# Editing a minibinder against an adenine methyltransferase

The target is an adenine methyltransferase from Pseudomonadota.

Target sequence: MSVHFSSQTDNWATPIEYFNNLSKLFNFTLDPCASASNAKAPKFFTVEQDGLAQCWETEGAVFLNPPYGRGISKWIAKAYQTALDGTPVVCLLPARTDTRWWRDYCSKGIVHFVSGRLKFGGAKYNAPFPCAIVIFANLDARAV

Starting binder sequence: SVLKEIMDEAERLFNKYGVQVSMNPVTRDEEIRAEAERAAELLAKILFFLLQTLLMFTGSEKIVKEVEDAIREKFKKAGVEKEFLKVKRNLEAQ

Modelled complex:
């Protein structure tokens, strides 16, 4: 699976810059939607292996950059369930807030919108389409 | 939950300075102290990622430190400051 990202000016973070920053904080041990040439974790599933059919439990975190076409909702639903089961999933997704899968799942995650305007200096980030980092993390805790 | 005040304040501060974020946890039915510590560490990782993003957007170490200190104080009040500091130390060691 290839990376889906936008072009940008020198004043904007790219998806790869976001990945690098996330990697400093999360131990990505599984990439369920990858190829050998683009995998972002030591364990990965290819199209032929079908990551949707696999178990995503992993010692660290899952990095998910799914195909952006038909069927994306299945990937996101599995990411949400994986987080319910205790494994955090960090997703790079299109910011399609008008979709059912956004309302059903992404709205229940920690969402950072990548495609906002750069405020400093008046420069405008002109991406082909807006993206978001969506983190599904089980943060339930008792009061101490 | 014990982490809700941290998440609410983080959402307010990051959005104030232009890092668009919505803070929503994935929900389970049960909470225990060990889960609170695990959840706080995970939340701290997420918040340090957002602090890195804030530095990229503002270019201001002063703003980043101000936000970090406010968030740390909320972790302290929630009894989970150790988890925040653990993540900070791990990030600094890289």
């Amino acid at each position: 699976m290839s990376v889906h990202f936008s072009s940008q000016t020198d004043n904007w973070a790219t998806p790869i810059e976001y990945f690098n920053n996330l990697s400093k904080l999360f131990n990505f041990t599984l990439d369920p939607c990858a190829s050998a040439s683009n995998a972002k974790a030591p364990k990965f599933f290819t199209v032929e292996q079908d990551g949707l059919a696999q178990c995503w439990e992993t010692e660290g975190a899952v990095f998910l950059n799914p195909p952006y076409g038909r069927g994306i909702s299945k990937w996101i639903a599995k990411a949400y369930q994986t987080a319910l089961d205790g494994t955090p999933v960090v997703c790079l997704l299109p910011a399609r807030t008008d979709t059912r899968w956004w309302r059903d799942y992404c709205s229940k995650g920690i969402v950072h919108f990548v495609s906002g305007r750069l405020k400093f200096g008046g420069a405008k980030y002109n991406a082909p389409f807006p993206c978001a980092i969506v983190i599904f993390a089980n943060l339930d805790a008792r009061a101490v | 939950s014990v982490l809700k005040e941290i998440m609410d304040e983080a959402e307010r501060l990051f959005n104030k300075y232009g890092v668009q974020v919505s803070m929503n946890p994935v929900t389970r039915d049960e909470e225990i102290r060990a889960e609170a510590e695990r959840a706080a560490e995970l939340l701290a990782k997420i918040l340090f990622f957002l602090l890195q993003t804030l530095l990229m957007f503002t270019g201001s170490e002063k703003i980043v430190k101000e936000v970090e200190d406010a968030i740390r104080e909320k972790f302290k009040k929630a009894g989970v400051e150790k988890e925040f500091l653990k993540v900070k130390r791990n990030l600094e060691a890289q």

All structures and binding outcomes here come from computer prediction, and none has been measured in the lab.

Trial 1. V26P edits a binder loop residue that rests against the target's Y80, L84 and F136 and shares a backbone hydrogen bond with A137. Predicted affinity is much higher, and this becomes the running best. The proline's backbone bonds to target L139 and D140 instead, while binder P25 gains target I110, and binder V21 and F57 reach H112. The loop seems to settle better once the valine is gone.

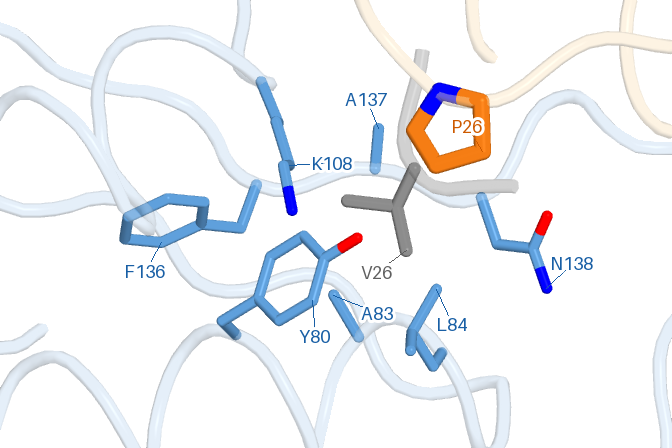
V26P near target Y80, L84 and A137, with the old side chain in gray, the new one in orange and target residues in blue. In every panel, a dashed line is a polar contact in that particular model; some don't hold up in repeat predictions, and the text doesn't count them.

Trial 2. L42V/Q52T/T53Y alters the binder's second helix, where L42 touches target P88, A137 and L139, Q52 touches N21, and T53 touches Y18 and H112. Predicted binding is reduced. Y53 adds target A13, but V42 keeps only L139, and the binder loop loses backbone bonds. Shortening the leucine may leave a gap, though any of the three edits could be responsible.

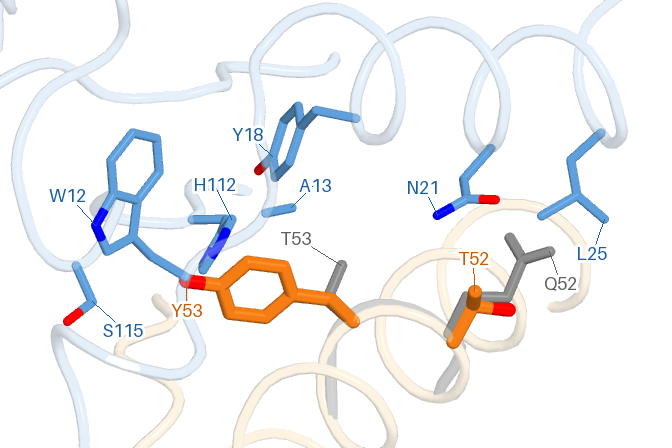
T53Y and Q52T beside target A13, Y18, N21 and H112.

Trial 3. V21Y enlarges a residue of the binder's strand that lies against target H112. The edit is predicted to impair binding severely. The tyrosine still meets H112, but binder Q20 loses its packing on target F113, and binder N24 its backbone bond to G109. The ring is probably too bulky for the two strands to pair neatly.

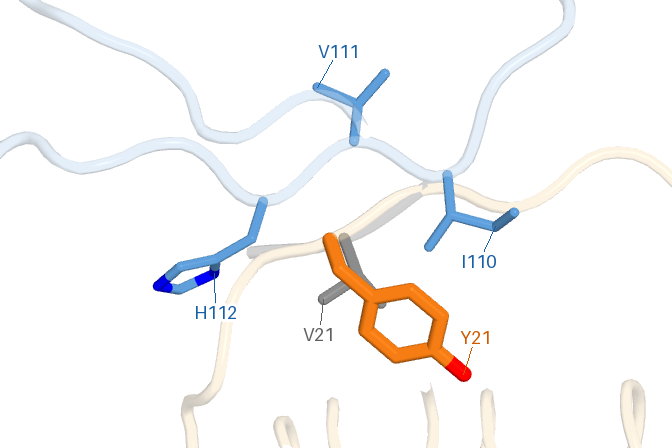
V21Y alongside target I110, V111 and H112.

Trial 4. T27R replaces a binder loop threonine that touches target L139. Predicted binding is essentially unchanged, so the threonine stays. Arginine makes the same contact, and its charge finds no evident partner.

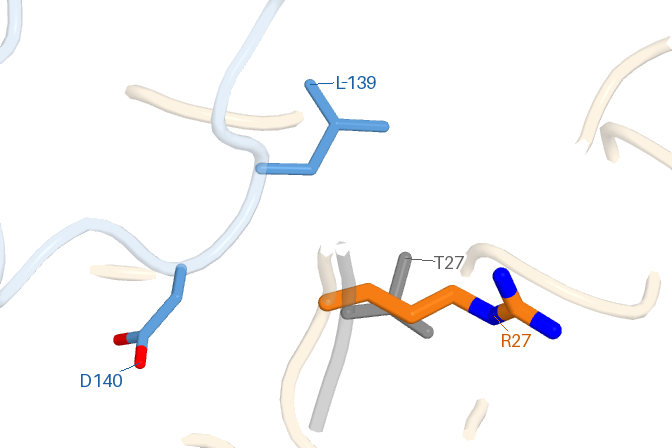
T27R near target L139 and D140.

Trial 5. A36Y/Q52L changes two sites on the binder's second helix: A36 grazes target A141, and Q52 sits against N21. Predicted affinity is higher, and both edits join the running best. Y36 makes fuller contact with A141, L52 keeps N21, and binder T27 gains a hydrogen bond to the backbone of target L139. Added nonpolar surface may help at either site, but the two effects cannot be separated.

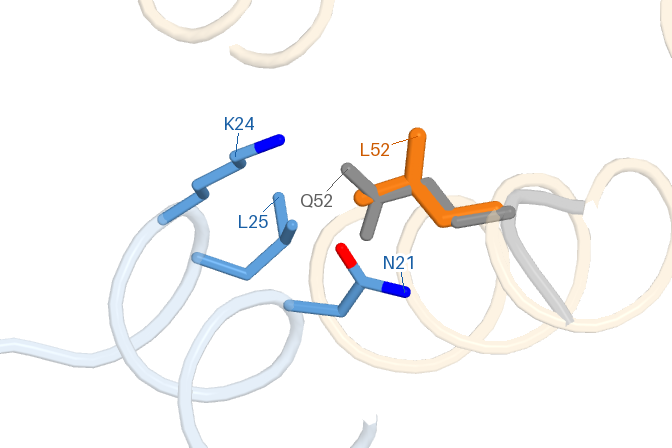
Q52L beside target N21, K24 and L25.

Trial 6. P25S/E31K/Y36R replaces binder P25, which lies on target I110 and L139; E31, which brushes A141 and R142; and Y36, which touches A141. Predicted binding drops sharply. S25 forms hydrogen bonds with the target backbone but gives up I110, K31 has no lasting contact, and R36 stays on A141. The lost proline packing is one possible cause, as is the added positive charge near target R142.

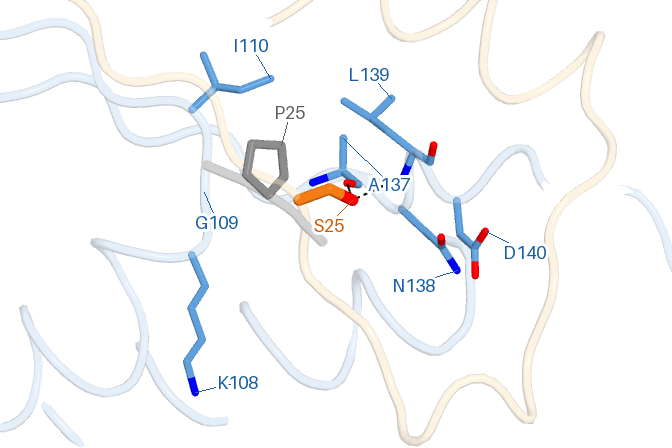
P25S among target K108, I110, A137 and L139.

Trial 7. F48V/F49V/L50H edits consecutive residues of the binder's second helix. F48 touches target L25, F49 nestles among Y18, N21, L22 and I133, and L50 skims I110 and H112. Predicted affinity is far lower. V48 keeps L25 and H50 meets H112, while V49 picks up L25 but loses N21 and I133. Smaller or more polar side chains probably fill this greasy surface poorly, though no single edit can be blamed.

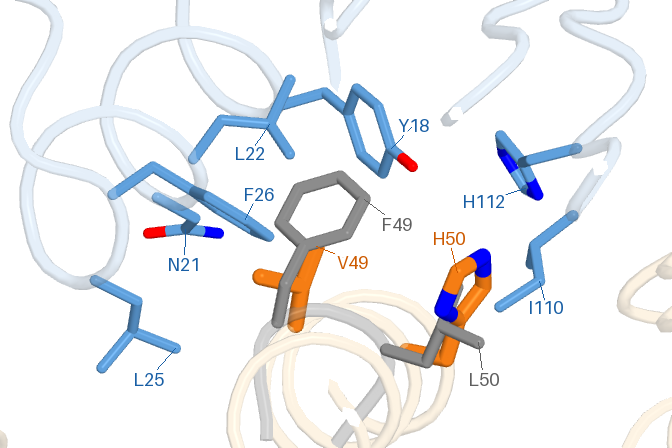
F49V and L50H with target Y18, L22, L25 and H112.

Trial 8. Q20D/P25S changes both ends of the binder's strand. Q20 hydrogen-bonds with target H112 and F113 and leans on F113, while P25 covers I110 and L139. The pair is predicted to weaken binding greatly. The binder shifts position, leaving S25 without a stable contact and D20 in a salt bridge with target R142, close to the like-charged D140. P25S also featured in trial 6, which makes it a suspect without settling the matter.

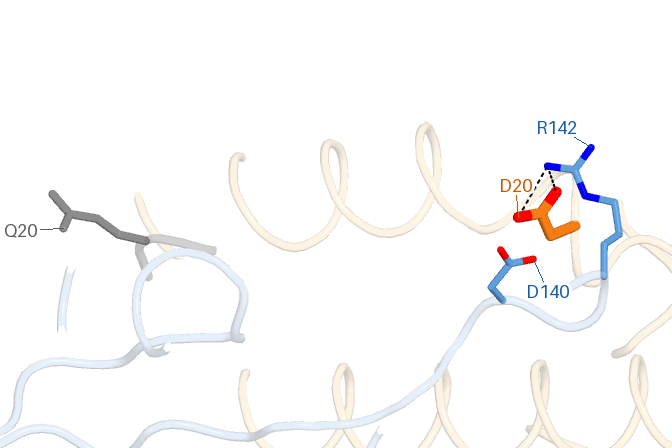
Q20D near target D140 and R142, with the old binder overlaid on the new pose.

Trial 9. F48L swaps the binder's ring against target L25 for an aliphatic side chain. Predicted affinity holds about level, and the edit is not kept. Leucine preserves the contact, so this position appears not to need an aromatic residue.

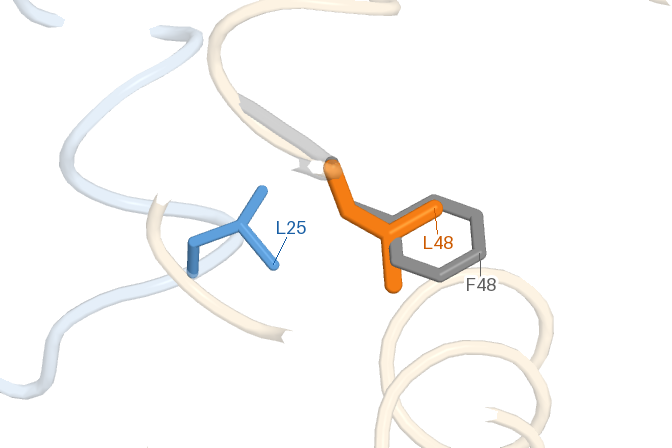
F48L next to target L25.

Trial 10. Y36H puts a smaller ring where the binder's tyrosine meets target A141. There is little change in predicted binding, and the running best keeps Y36. Histidine only grazes A141, suggesting that close packing here matters little.

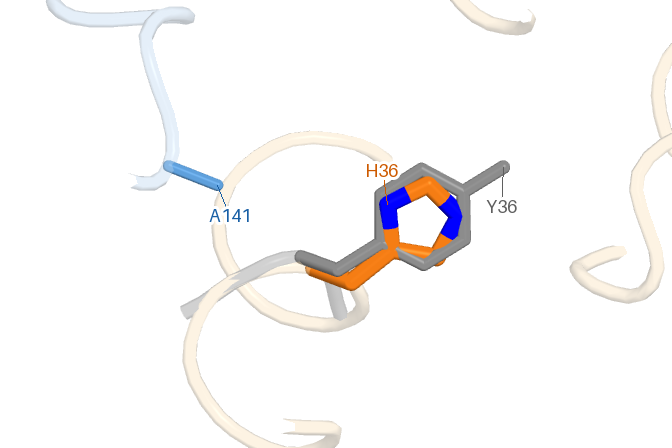
Y36H next to target A141.

Trial 11. V19S/A39F edits binder V19, a loop residue at the edge of target H112, and A39, a helix residue against L139. Predicted binding is greatly reduced. F39 still touches L139, but S19 has no steady partner, the binder moves, and its Q20 loses the bonds to target H112 and F113. A large ring may not fit where alanine did, although the serine could also unsettle the approach to the strand.

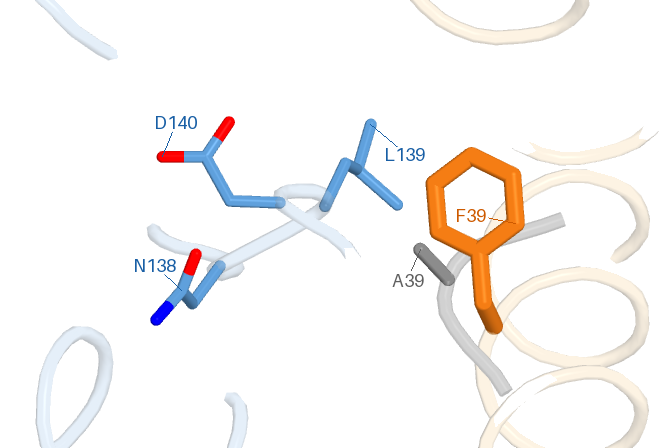
A39F beside target N138, L139 and D140.

Trial 12. F49I changes only the binder phenylalanine that sits among target Y18, N21, L22 and I133. Predicted affinity falls steeply. Isoleucine keeps L22 and touches L25 and F26, but loses the other three partners. Together with trial 7, this suggests that the pocket needs the reach and flat face of the ring, beyond simple hydrophobicity.

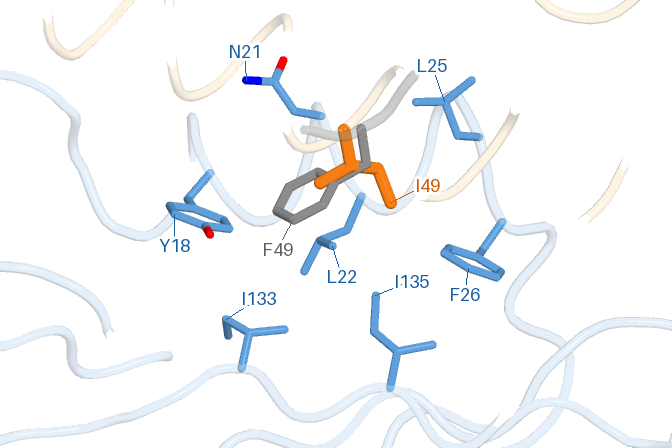
F49I among target Y18, N21, L22, L25, F26 and I133.

Trial 13. P25Q replaces, on its own, the binder proline lying on target I110 and L139. This is predicted to impair binding badly. Glutamine retains only L139, and nearby binder T27 and R28 lose their hydrogen bond to L139 and packing on D140, respectively. Both serine variants also lost I110, so proline likely supplies a compact nonpolar contact while holding the loop in shape.

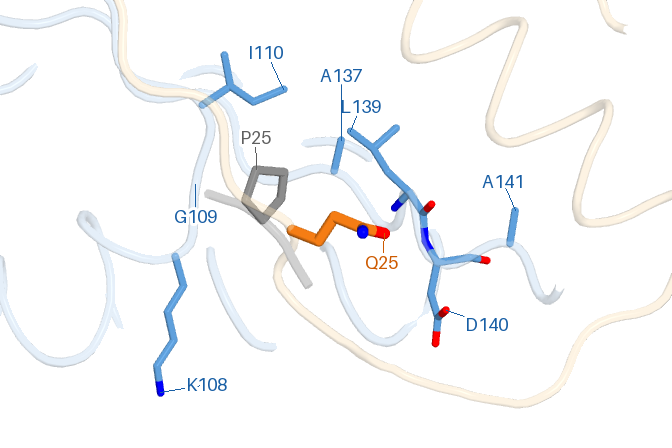
P25Q near target I110, L139 and D140.

Trial 14. E31W puts tryptophan in the binder's loop, where glutamate lightly touches target A141 and R142. Predicted affinity is lower. The new ring merely skims L139, D140 and A141, while binder Y36 loses A141 and binder R38 loses a hydrogen bond to the D140 backbone. The bulk may disturb its neighbours without finding a pocket of its own.

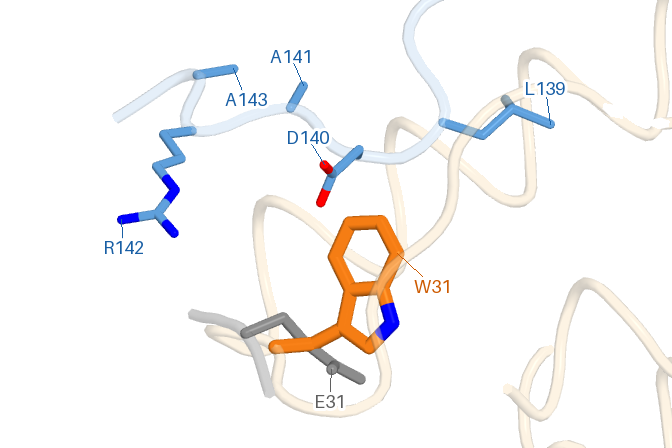
E31W beside target L139, D140, A141 and R142.

Trial 15. Q20D/S22T/E31M edits binder Q20, which bonds with target H112 and F113; S22, whose backbone pairs with V111; and E31, on the fringe of A141 and R142. The combination is predicted to improve binding, and all three edits enter the running best. D20 and T22 keep the old contacts, and M31 only brushes L139, D140 and A141, so the contacts do not explain the gain. Threonine's preference for strands may contribute. Aspartate at 20 is evidently tolerated here, which points further toward P25S as the trouble in trial 8.

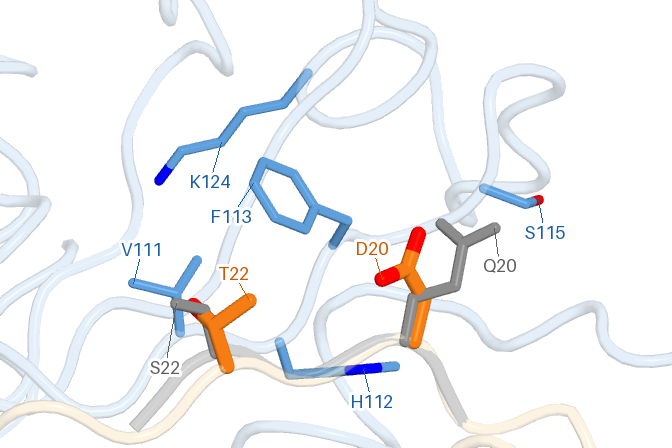
Q20D and S22T along target V111, H112 and F113.

Trial 16. E35M removes the charge from a binder helix residue resting on target A141. Predicted binding is much weaker. Methionine keeps that contact and binder I32 gains target A143, so the contacts offer no explanation. The glutamate may help through longer-range attraction to target R142, or by stabilizing the binder itself.

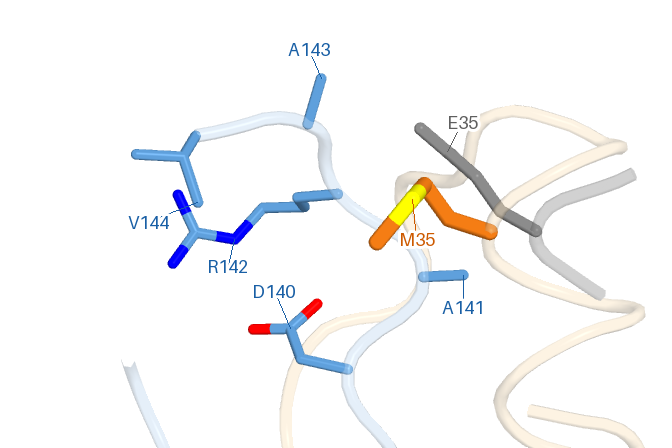
E35M near target A141, R142 and A143.

Trial 17. T22K/P26S/F57K changes binder T22, paired with target V111; P26, now only in light contact with the target around L84 and L139; and F57, which touches H112. Predicted binding stays about the same, and none of the edits is kept. K22 preserves the backbone bond, S26 remains peripheral, and K57 loses H112, while binder N24 gains contacts with target S107 and K108. These positions seem permissive, though gains and losses could be cancelling.

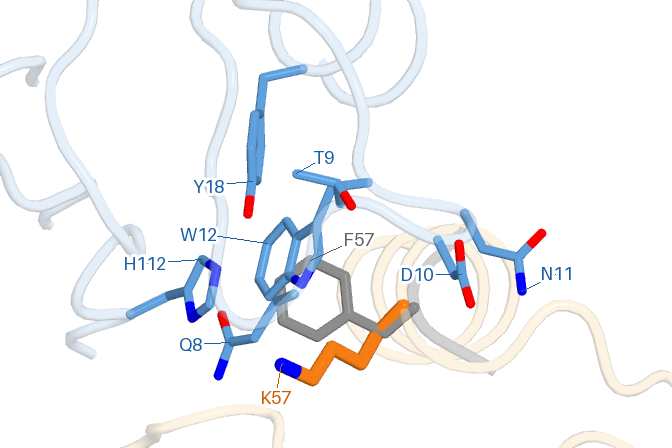
F57K near target W12, Y18 and H112.

Trial 18. P26G/T27K edits two binder loop residues that both lightly touch target L139 and D140. Predicted affinity hardly moves, leaving the running best as it is. Each new residue just grazes D140, and binder N24 gains a hydrogen bond to the backbone of target S107. With serine and glycine both tolerated at 26, the gain in trial 1 may owe more to removing valine than to proline's rigidity.

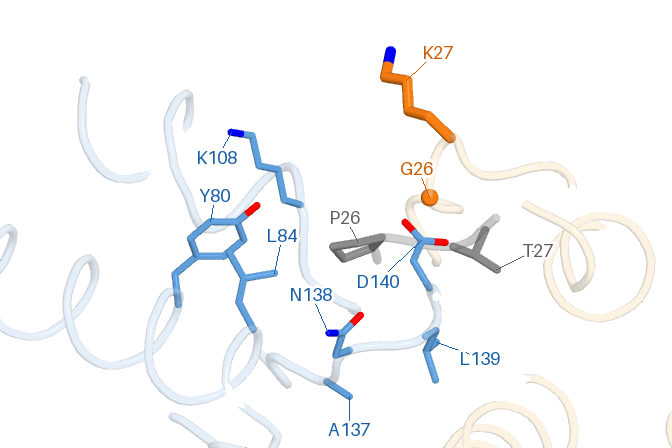
P26G and T27K near target L84, L139 and D140.

The best design overall is the one from trial 15, which carries Q20D/S22T/V26P/E31M/A36Y/Q52L. Its predicted affinity is far higher than that of the starting binder, and its interface is modelled with confidence.

Final binder sequence: SVLKEIMDEAERLFNKYGVDVTMNPPTRDEMIRAEYERAAELLAKILFFLLLTLLMFTGSEKIVKEVEDAIREKFKKAGVEKEFLKVKRNLEAQ

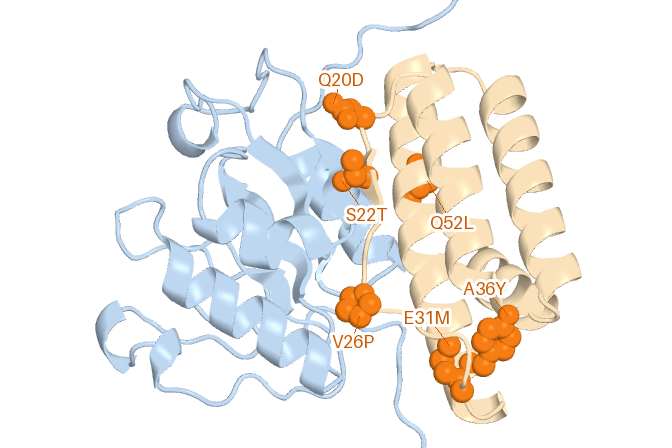
The final complex, with the target in pale blue, the binder in pale orange and side chains that differ from the start as orange spheres.

For this target, the predictions favor a binder that pairs a short strand with the target's G109 to F113 and lays a helix across the neighbouring nonpolar surface. Binder positions 20, 22 and 24 supply backbone hydrogen bonds, with some freedom of side chain at 20 and 22, while 21 does better with valine than with bulky tyrosine. Proline is favored at binder 25, against target I110 and L139. The helix wants phenylalanine at 49, among target Y18, L22 and I133, and glutamate at 35, for reasons that remain unclear. At 48, either phenylalanine or leucine covers target L25. Binder L42 and I46 add nonpolar packing on target P88 and I135, respectively, and A39 and L42 are best left alone, though they were only changed alongside other residues.

Binder positions 26, 27, 36 and 57 look more forgiving, provided 26 is not returned to valine. The predictions argue against polar replacements for P25, smaller branched side chains at 49, methionine at 35, and large rings at 21, 31 or, less certainly, 39.